# Antibody substitutions against aspartate 1-decarboxylase

Aspartate 1-decarboxylase is the enzyme that converts aspartate to β-alanine. The site considered here is a largely acidic surface of strands and loops beside a helix.

Target sequence: MRRWLLKSKLHRARVTGTEKDYEGSISIDAALLSEADIAVGEQVQVVNVTNGERFETYTIEGESRQMELNGAAARLAETGDVIIVISYGLYVKDEQPEPTVLLLDEENRISERE

Starting antibody Fv: VH: QVQLVQSGAEVKKPGASVKVSCKASGYPFRFYPMHWVRQAPGQGLEWMGYIYPLISKAKYNEKFRGKATMTSDTSASTAYMELSSLRSDDTAVYYCARRAYGSHFFGYWGQGTTVTVSS VL: DIVMTQSPSTLSASVGDRVTITCKASQDVYKKLAWYQQKPGKAPKLLISDASSLQSGVPSRFSGSGSGTEFTLTISSLQPDDFATYFCQQADDIPYTFGQGTKLEIK

All structures and changes in binding described here are computed predictions, not laboratory measurements. Antibody residues carry H: for the heavy chain or L: for the light chain and are numbered sequentially along each. Target residues have no prefix. Each mutant is built on and compared with the incumbent, the best design so far.

## H:Tyr50 to Thr and H:Leu54 to Asn

What do two small polar side chains do in CDR-H2? The mutant ranks about level with the start, which stays the incumbent. H:Thr50 loses the tyrosine's hydrogen bond and packing with Glu63. H:Asn54 trades packing on Tyr58 for a hydrogen bond to it and rests against Ile60. Gains and losses may cancel.

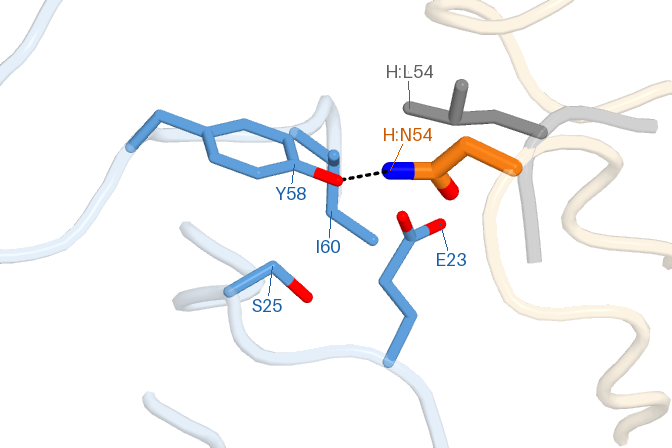
H:Leu54 to Asn near Tyr58 and Ile60, with the old side chain gray, the new one orange and target residues blue. These views use one predicted model apiece and draw its polar contacts as dashes; the text goes by what most predictions agree on, which may be fewer bonds.

## H:Ser56 to Ile

Does a hydrophobic side chain matter at this CDR-H2 position? Predicted binding is essentially unchanged. Serine and isoleucine both only graze Tyr22, so the extra carbon probably finds little to cover.

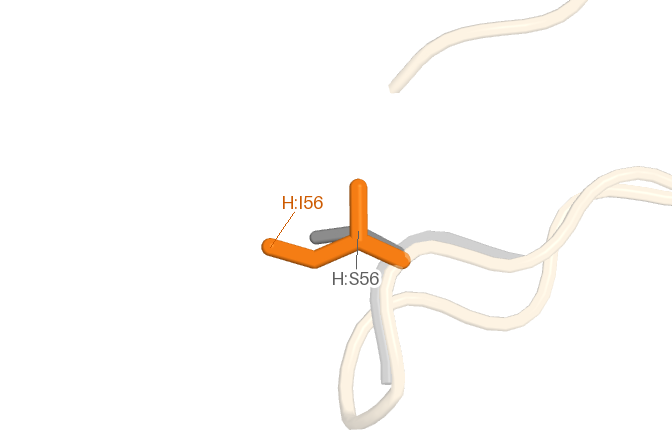
H:Ser56 to Ile, with no target residue near enough to draw.

## H:Ser103 to Thr and L:Asp92 to Tyr

What follows from changing both CDR3 loops? The ranking hardly moves. H:Thr103 skims Ala30 as the serine does. L:Tyr92 keeps the backbone hydrogen bonds to Ser64 and Arg65 but gives up salt bridges with Arg65 and Arg109. Its packing on Arg65 and hydrogen bond to Arg109 may compensate.

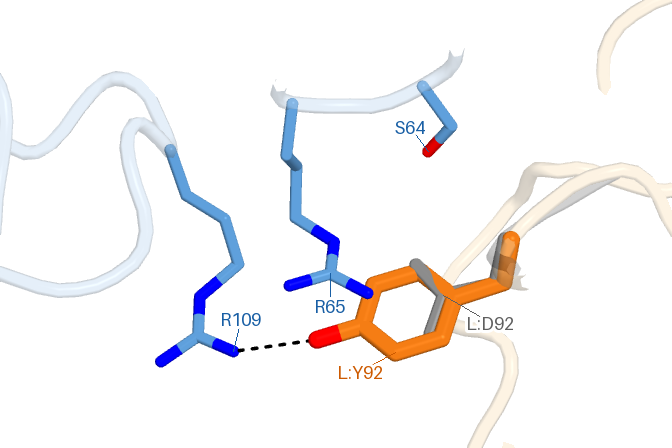
L:Asp92 to Tyr beside Ser64, Arg65 and Arg109.

## H:His104 to Asn

How does an amide compare with a ring in CDR-H3? This substitution is predicted to strengthen binding, and the mutant becomes the incumbent. Histidine hydrogen-bonds to Asp29 and presses against Asp29, Ala30, Glu63 and Ser64. Asparagine keeps the hydrogen bond with less packing, suggesting that a compact donor fits this spot more comfortably.

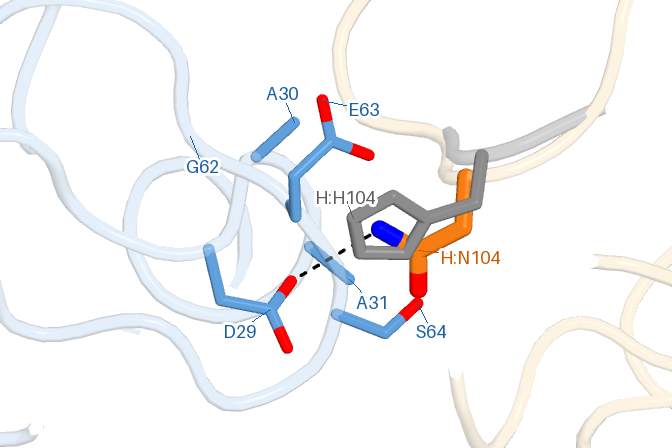
H:His104 to Asn among Asp29, Ala30, Glu63 and Ser64.

## H:Lys57 to Ala

What happens when CDR-H2 loses a positive charge? The mutant ranks alongside the incumbent. Alanine loses the salt bridge with Glu68 but still lies against Tyr22. The bridge may add little, as is common for charge pairs that compete with water.

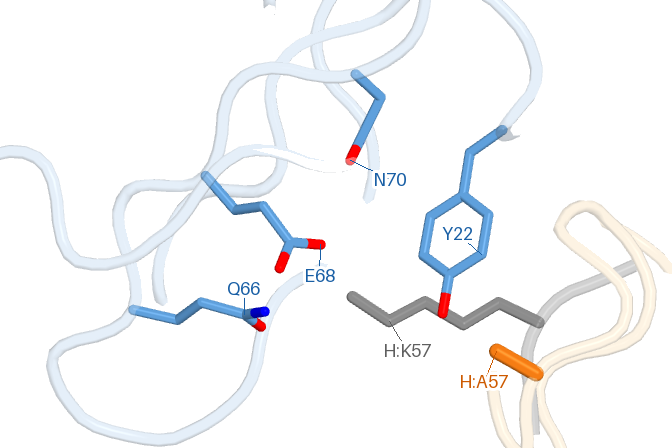
H:Lys57 to Ala near Tyr22 and Glu68.

## H:Gly102 to Leu

What does a side chain facing the target's helix do? It makes no clear difference to predicted binding. This CDR-H3 glycine only brushes the helix, whereas leucine packs against the target's Leu33 and Ser34 and makes a backbone hydrogen bond to Glu61. Packing lost elsewhere, on Ile60 and Glu61, may offset those gains.

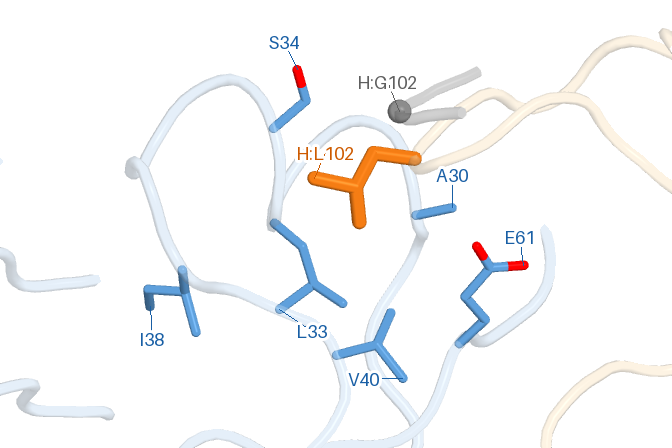
H:Gly102 to Leu with target residues Leu33, Ser34 and Glu61.

## H:Arg99 to Tyr and L:Lys32 to Phe

How do two aromatic rings fare in place of positive charges? Together they are predicted to weaken binding. In CDR-H3, H:Tyr99 lies against Glu61, giving up arginine's salt bridge with Glu63 and hydrogen bond to the Gly62 backbone. In CDR-L1, L:Lys32 scarcely reaches Ala31, while L:Phe32 leans on Arg65, which loses its salt bridge with L:Asp93. This mutant alone cannot show which substitution is responsible.

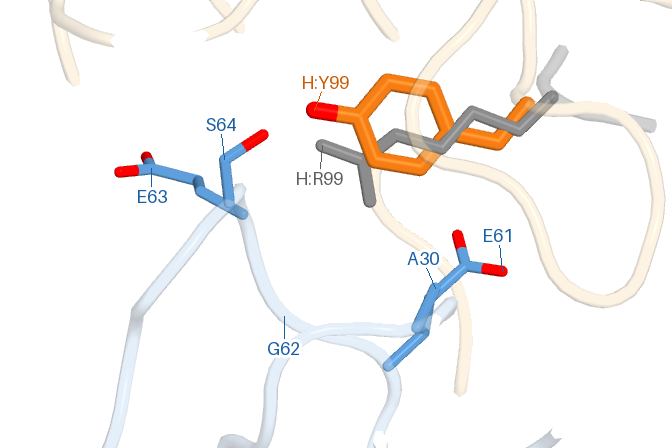
H:Arg99 to Tyr near Glu61, Gly62 and Glu63.

## H:Arg99 to Ser

What if the same arginine becomes small and polar? The rank stays about the same. Serine replaces the Gly62 and Glu63 contacts with a hydrogen bond to Glu61, and H:Lys59 forms a salt bridge with Glu63. The arginine's charge therefore seems replaceable.

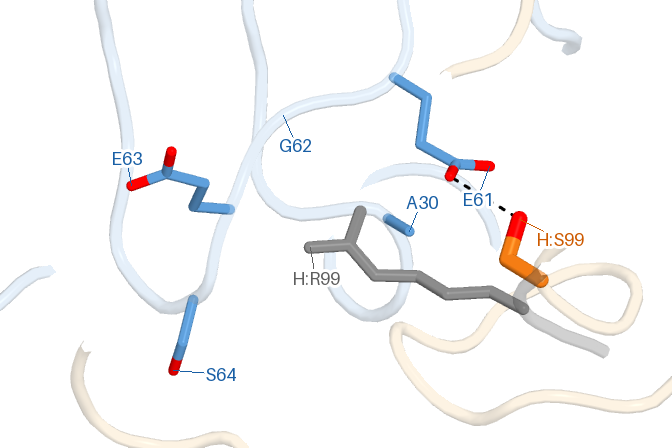
H:Arg99 to Ser near Glu61, Gly62 and Glu63.

## H:Ser56 to Asn and H:Arg99 to Tyr

How does the tyrosine fare with a CDR-H2 substitution as its partner? This mutant ranks higher, and both substitutions join the incumbent. H:Asn56 comes just within reach of Tyr22. H:Tyr99 exchanges arginine's contacts for packing on Ala30 and Glu61, while H:Phe31 gains contact with Val40 and a backbone-to-backbone hydrogen bond with Glu61.

A closer fit around Glu61 may explain the gain, though neither substitution is tested alone. The contrast with the earlier tyrosine mutant casts suspicion on L:Phe32.

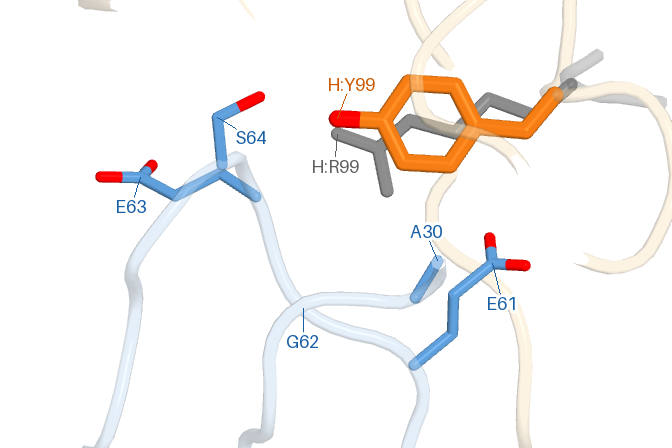
H:Arg99 to Tyr with Ala30, Glu61 and Glu63.

## H:Phe31 to His

Does ring polarity matter in CDR-H1? Predicted binding holds roughly steady. Phenylalanine packs against Val40, Tyr58 and Ile60 and pairs with the Glu61 backbone, whereas histidine only grazes Val40 and Glu61. The contacts do not explain why this loss costs so little.

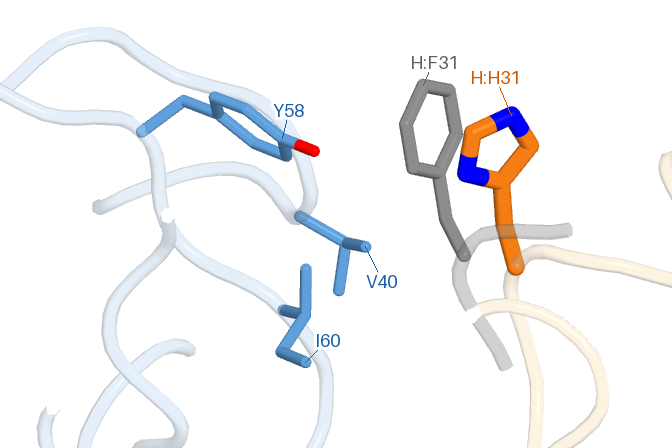
H:Phe31 to His beside Val40, Tyr58 and Ile60.

## H:Asn56 to Phe and L:Lys32 to Tyr

What comes of adding a ring to each chain? The mutant ranks lower. H:Phe56, like asparagine, hardly meets Tyr22. L:Tyr32 replaces lysine's faint Ala31 contact with packing on Ser64 and Arg65, and L:Asp92 loses its salt bridge with Arg109. A ring at L:32 may disturb neighboring charge pairs, although neither aromatic substitution there is isolated.

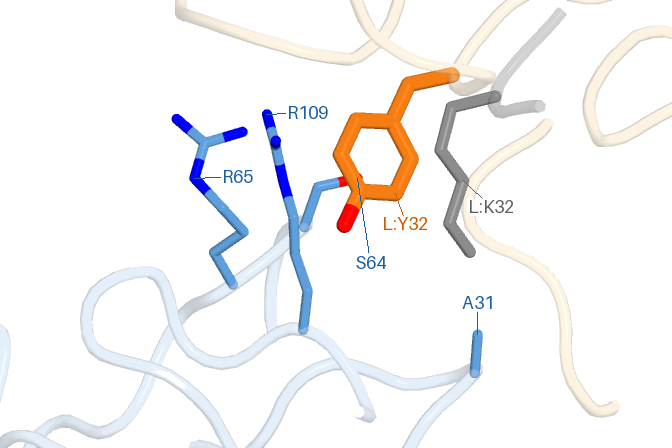
L:Lys32 to Tyr near Ser64, Arg65 and Arg109.

## H:Gly102 to Phe and H:Asn104 to Tyr

How does CDR-H3 respond to two large rings? The pair is predicted to weaken binding greatly. H:Phe102 packs against Ser34, which glycine only brushes. H:Tyr104 rests on Ala31 and loses asparagine's hydrogen bonds to Asp29 and Ser64. Lost polar contacts and crowding by the helix are plausible causes, but the two substitutions' effects cannot be separated.

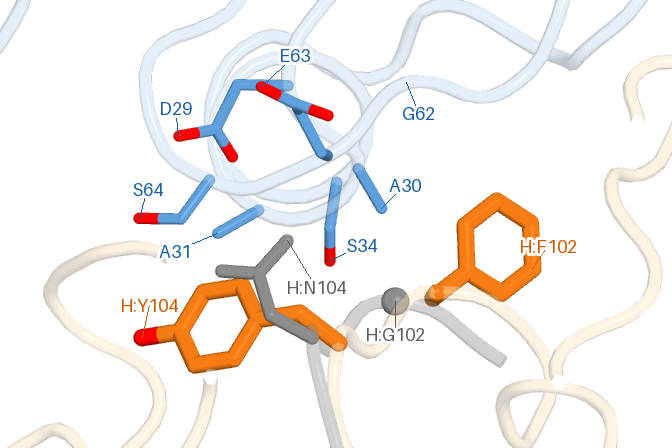
H:Gly102 to Phe and H:Asn104 to Tyr near Asp29, Ala31, Ser34 and Ser64.

## H:Gly102 to Ile

What does isoleucine alone do in place of this glycine? It lowers the rank, despite new packing on Ser34, so the contacts offer no clear explanation. Since leucine is tolerated, branching next to the backbone may matter more than size, perhaps by restricting the loop's shape.

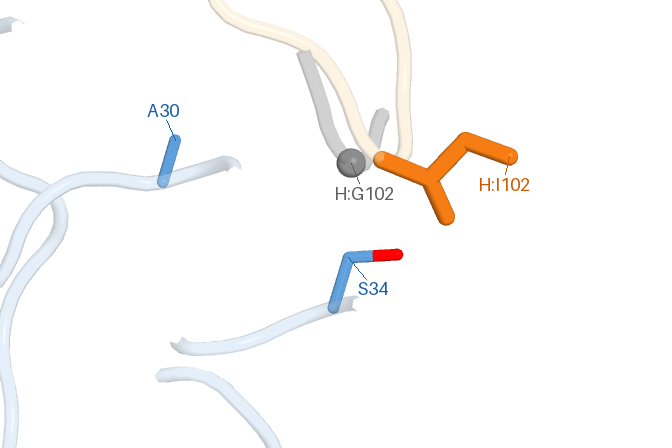
H:Gly102 to Ile beside Ala30 and Ser34.

## H:Ile55 to Thr

What is the effect of a smaller, polar branch in CDR-H2? Mutant and incumbent rank about equally. Threonine retains the packing on Tyr22 but not on Asn70. The salt bridge between H:Lys57 and Glu68 also disappears, again with little apparent cost.

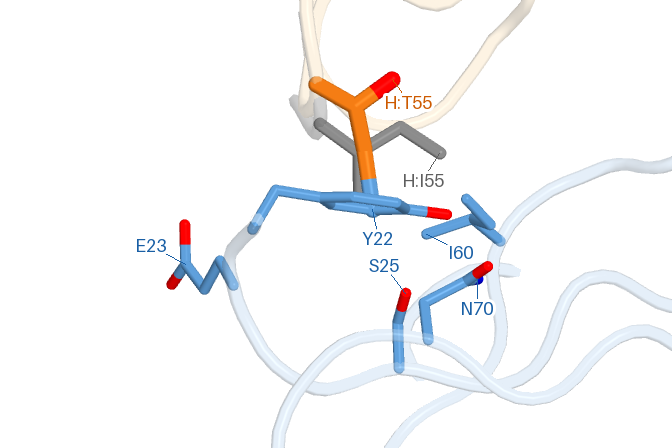
H:Ile55 to Thr near Tyr22, Ile60 and Asn70.

## H:Pro33 to Leu and H:Tyr52 to Gln

What happens when two residues facing Glu61 change together? Binding is predicted to strengthen, and this mutant takes over as incumbent. In CDR-H1, H:Leu33 keeps proline's packing on Glu61, extends it to Gly62 and adds a backbone hydrogen bond to Glu61. In CDR-H2, H:Gln52 stays against Ile60 but loses tyrosine's Ser27 contact and hydrogen bond to the Glu61 backbone.

Unlike proline, leucine has a backbone NH to donate, and the slimmer glutamine may make room for it. The credit belongs to the pair.

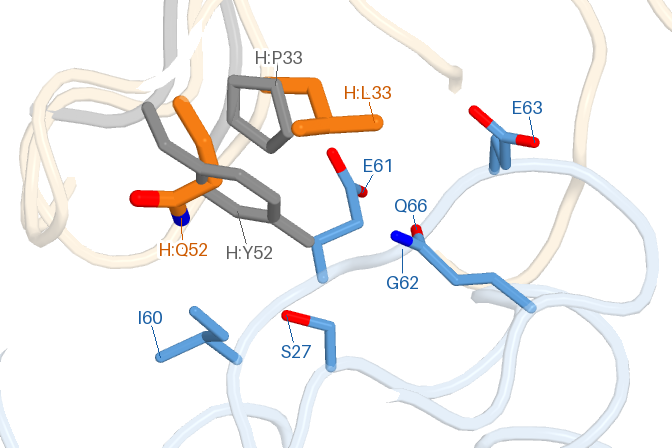
H:Pro33 to Leu and H:Tyr52 to Gln near Ser27, Ile60, Glu61 and Gly62.

## The resulting design and what the predictions favor

The best design carries H:Leu33, H:Gln52, H:Asn56, H:Tyr99 and H:Asn104. It ranks far higher than the start, and its interface is predicted with confidence.

Final sequence: VH: QVQLVQSGAEVKKPGASVKVSCKASGYPFRFYLMHWVRQAPGQGLEWMGYIQPLINKAKYNEKFRGKATMTSDTSASTAYMELSSLRSDDTAVYYCARYAYGSNFFGYWGQGTTVTVSS VL: DIVMTQSPSTLSASVGDRVTITCKASQDVYKKLAWYQQKPGKAPKLLISDASSLQSGVPSRFSGSGSGTEFTLTISSLQPDDFATYFCQQADDIPYTFGQGTKLEIK

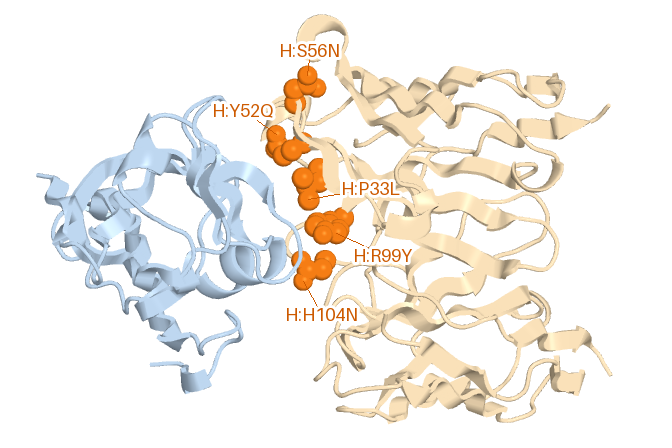
The final complex, with the target pale blue, the antibody pale orange and side chains that differ from the start as orange spheres.

The modelled interface centers on the target's stretch from Ile60 to Arg65. The predictions favor surrounding Glu61 with backbone hydrogen bonds and uncharged packing, from H:Leu33 in combination with H:Gln52, and H:Tyr99 in combination with H:Asn56. They also favor a compact hydrogen-bond donor at H:104, facing Asp29.

In the best design, H:Tyr50 and H:Lys59 engage Glu63, while acidic L:Asp92 and L:Asp93 meet Arg109 and Arg65. Not every such contact appears essential, since mutants altered at H:50, H:55, H:57 or L:92 hold their rank.

The predictions argue against isoleucine at H:102, against large rings at H:102 and H:104 together and, less certainly, against an aromatic residue at L:32.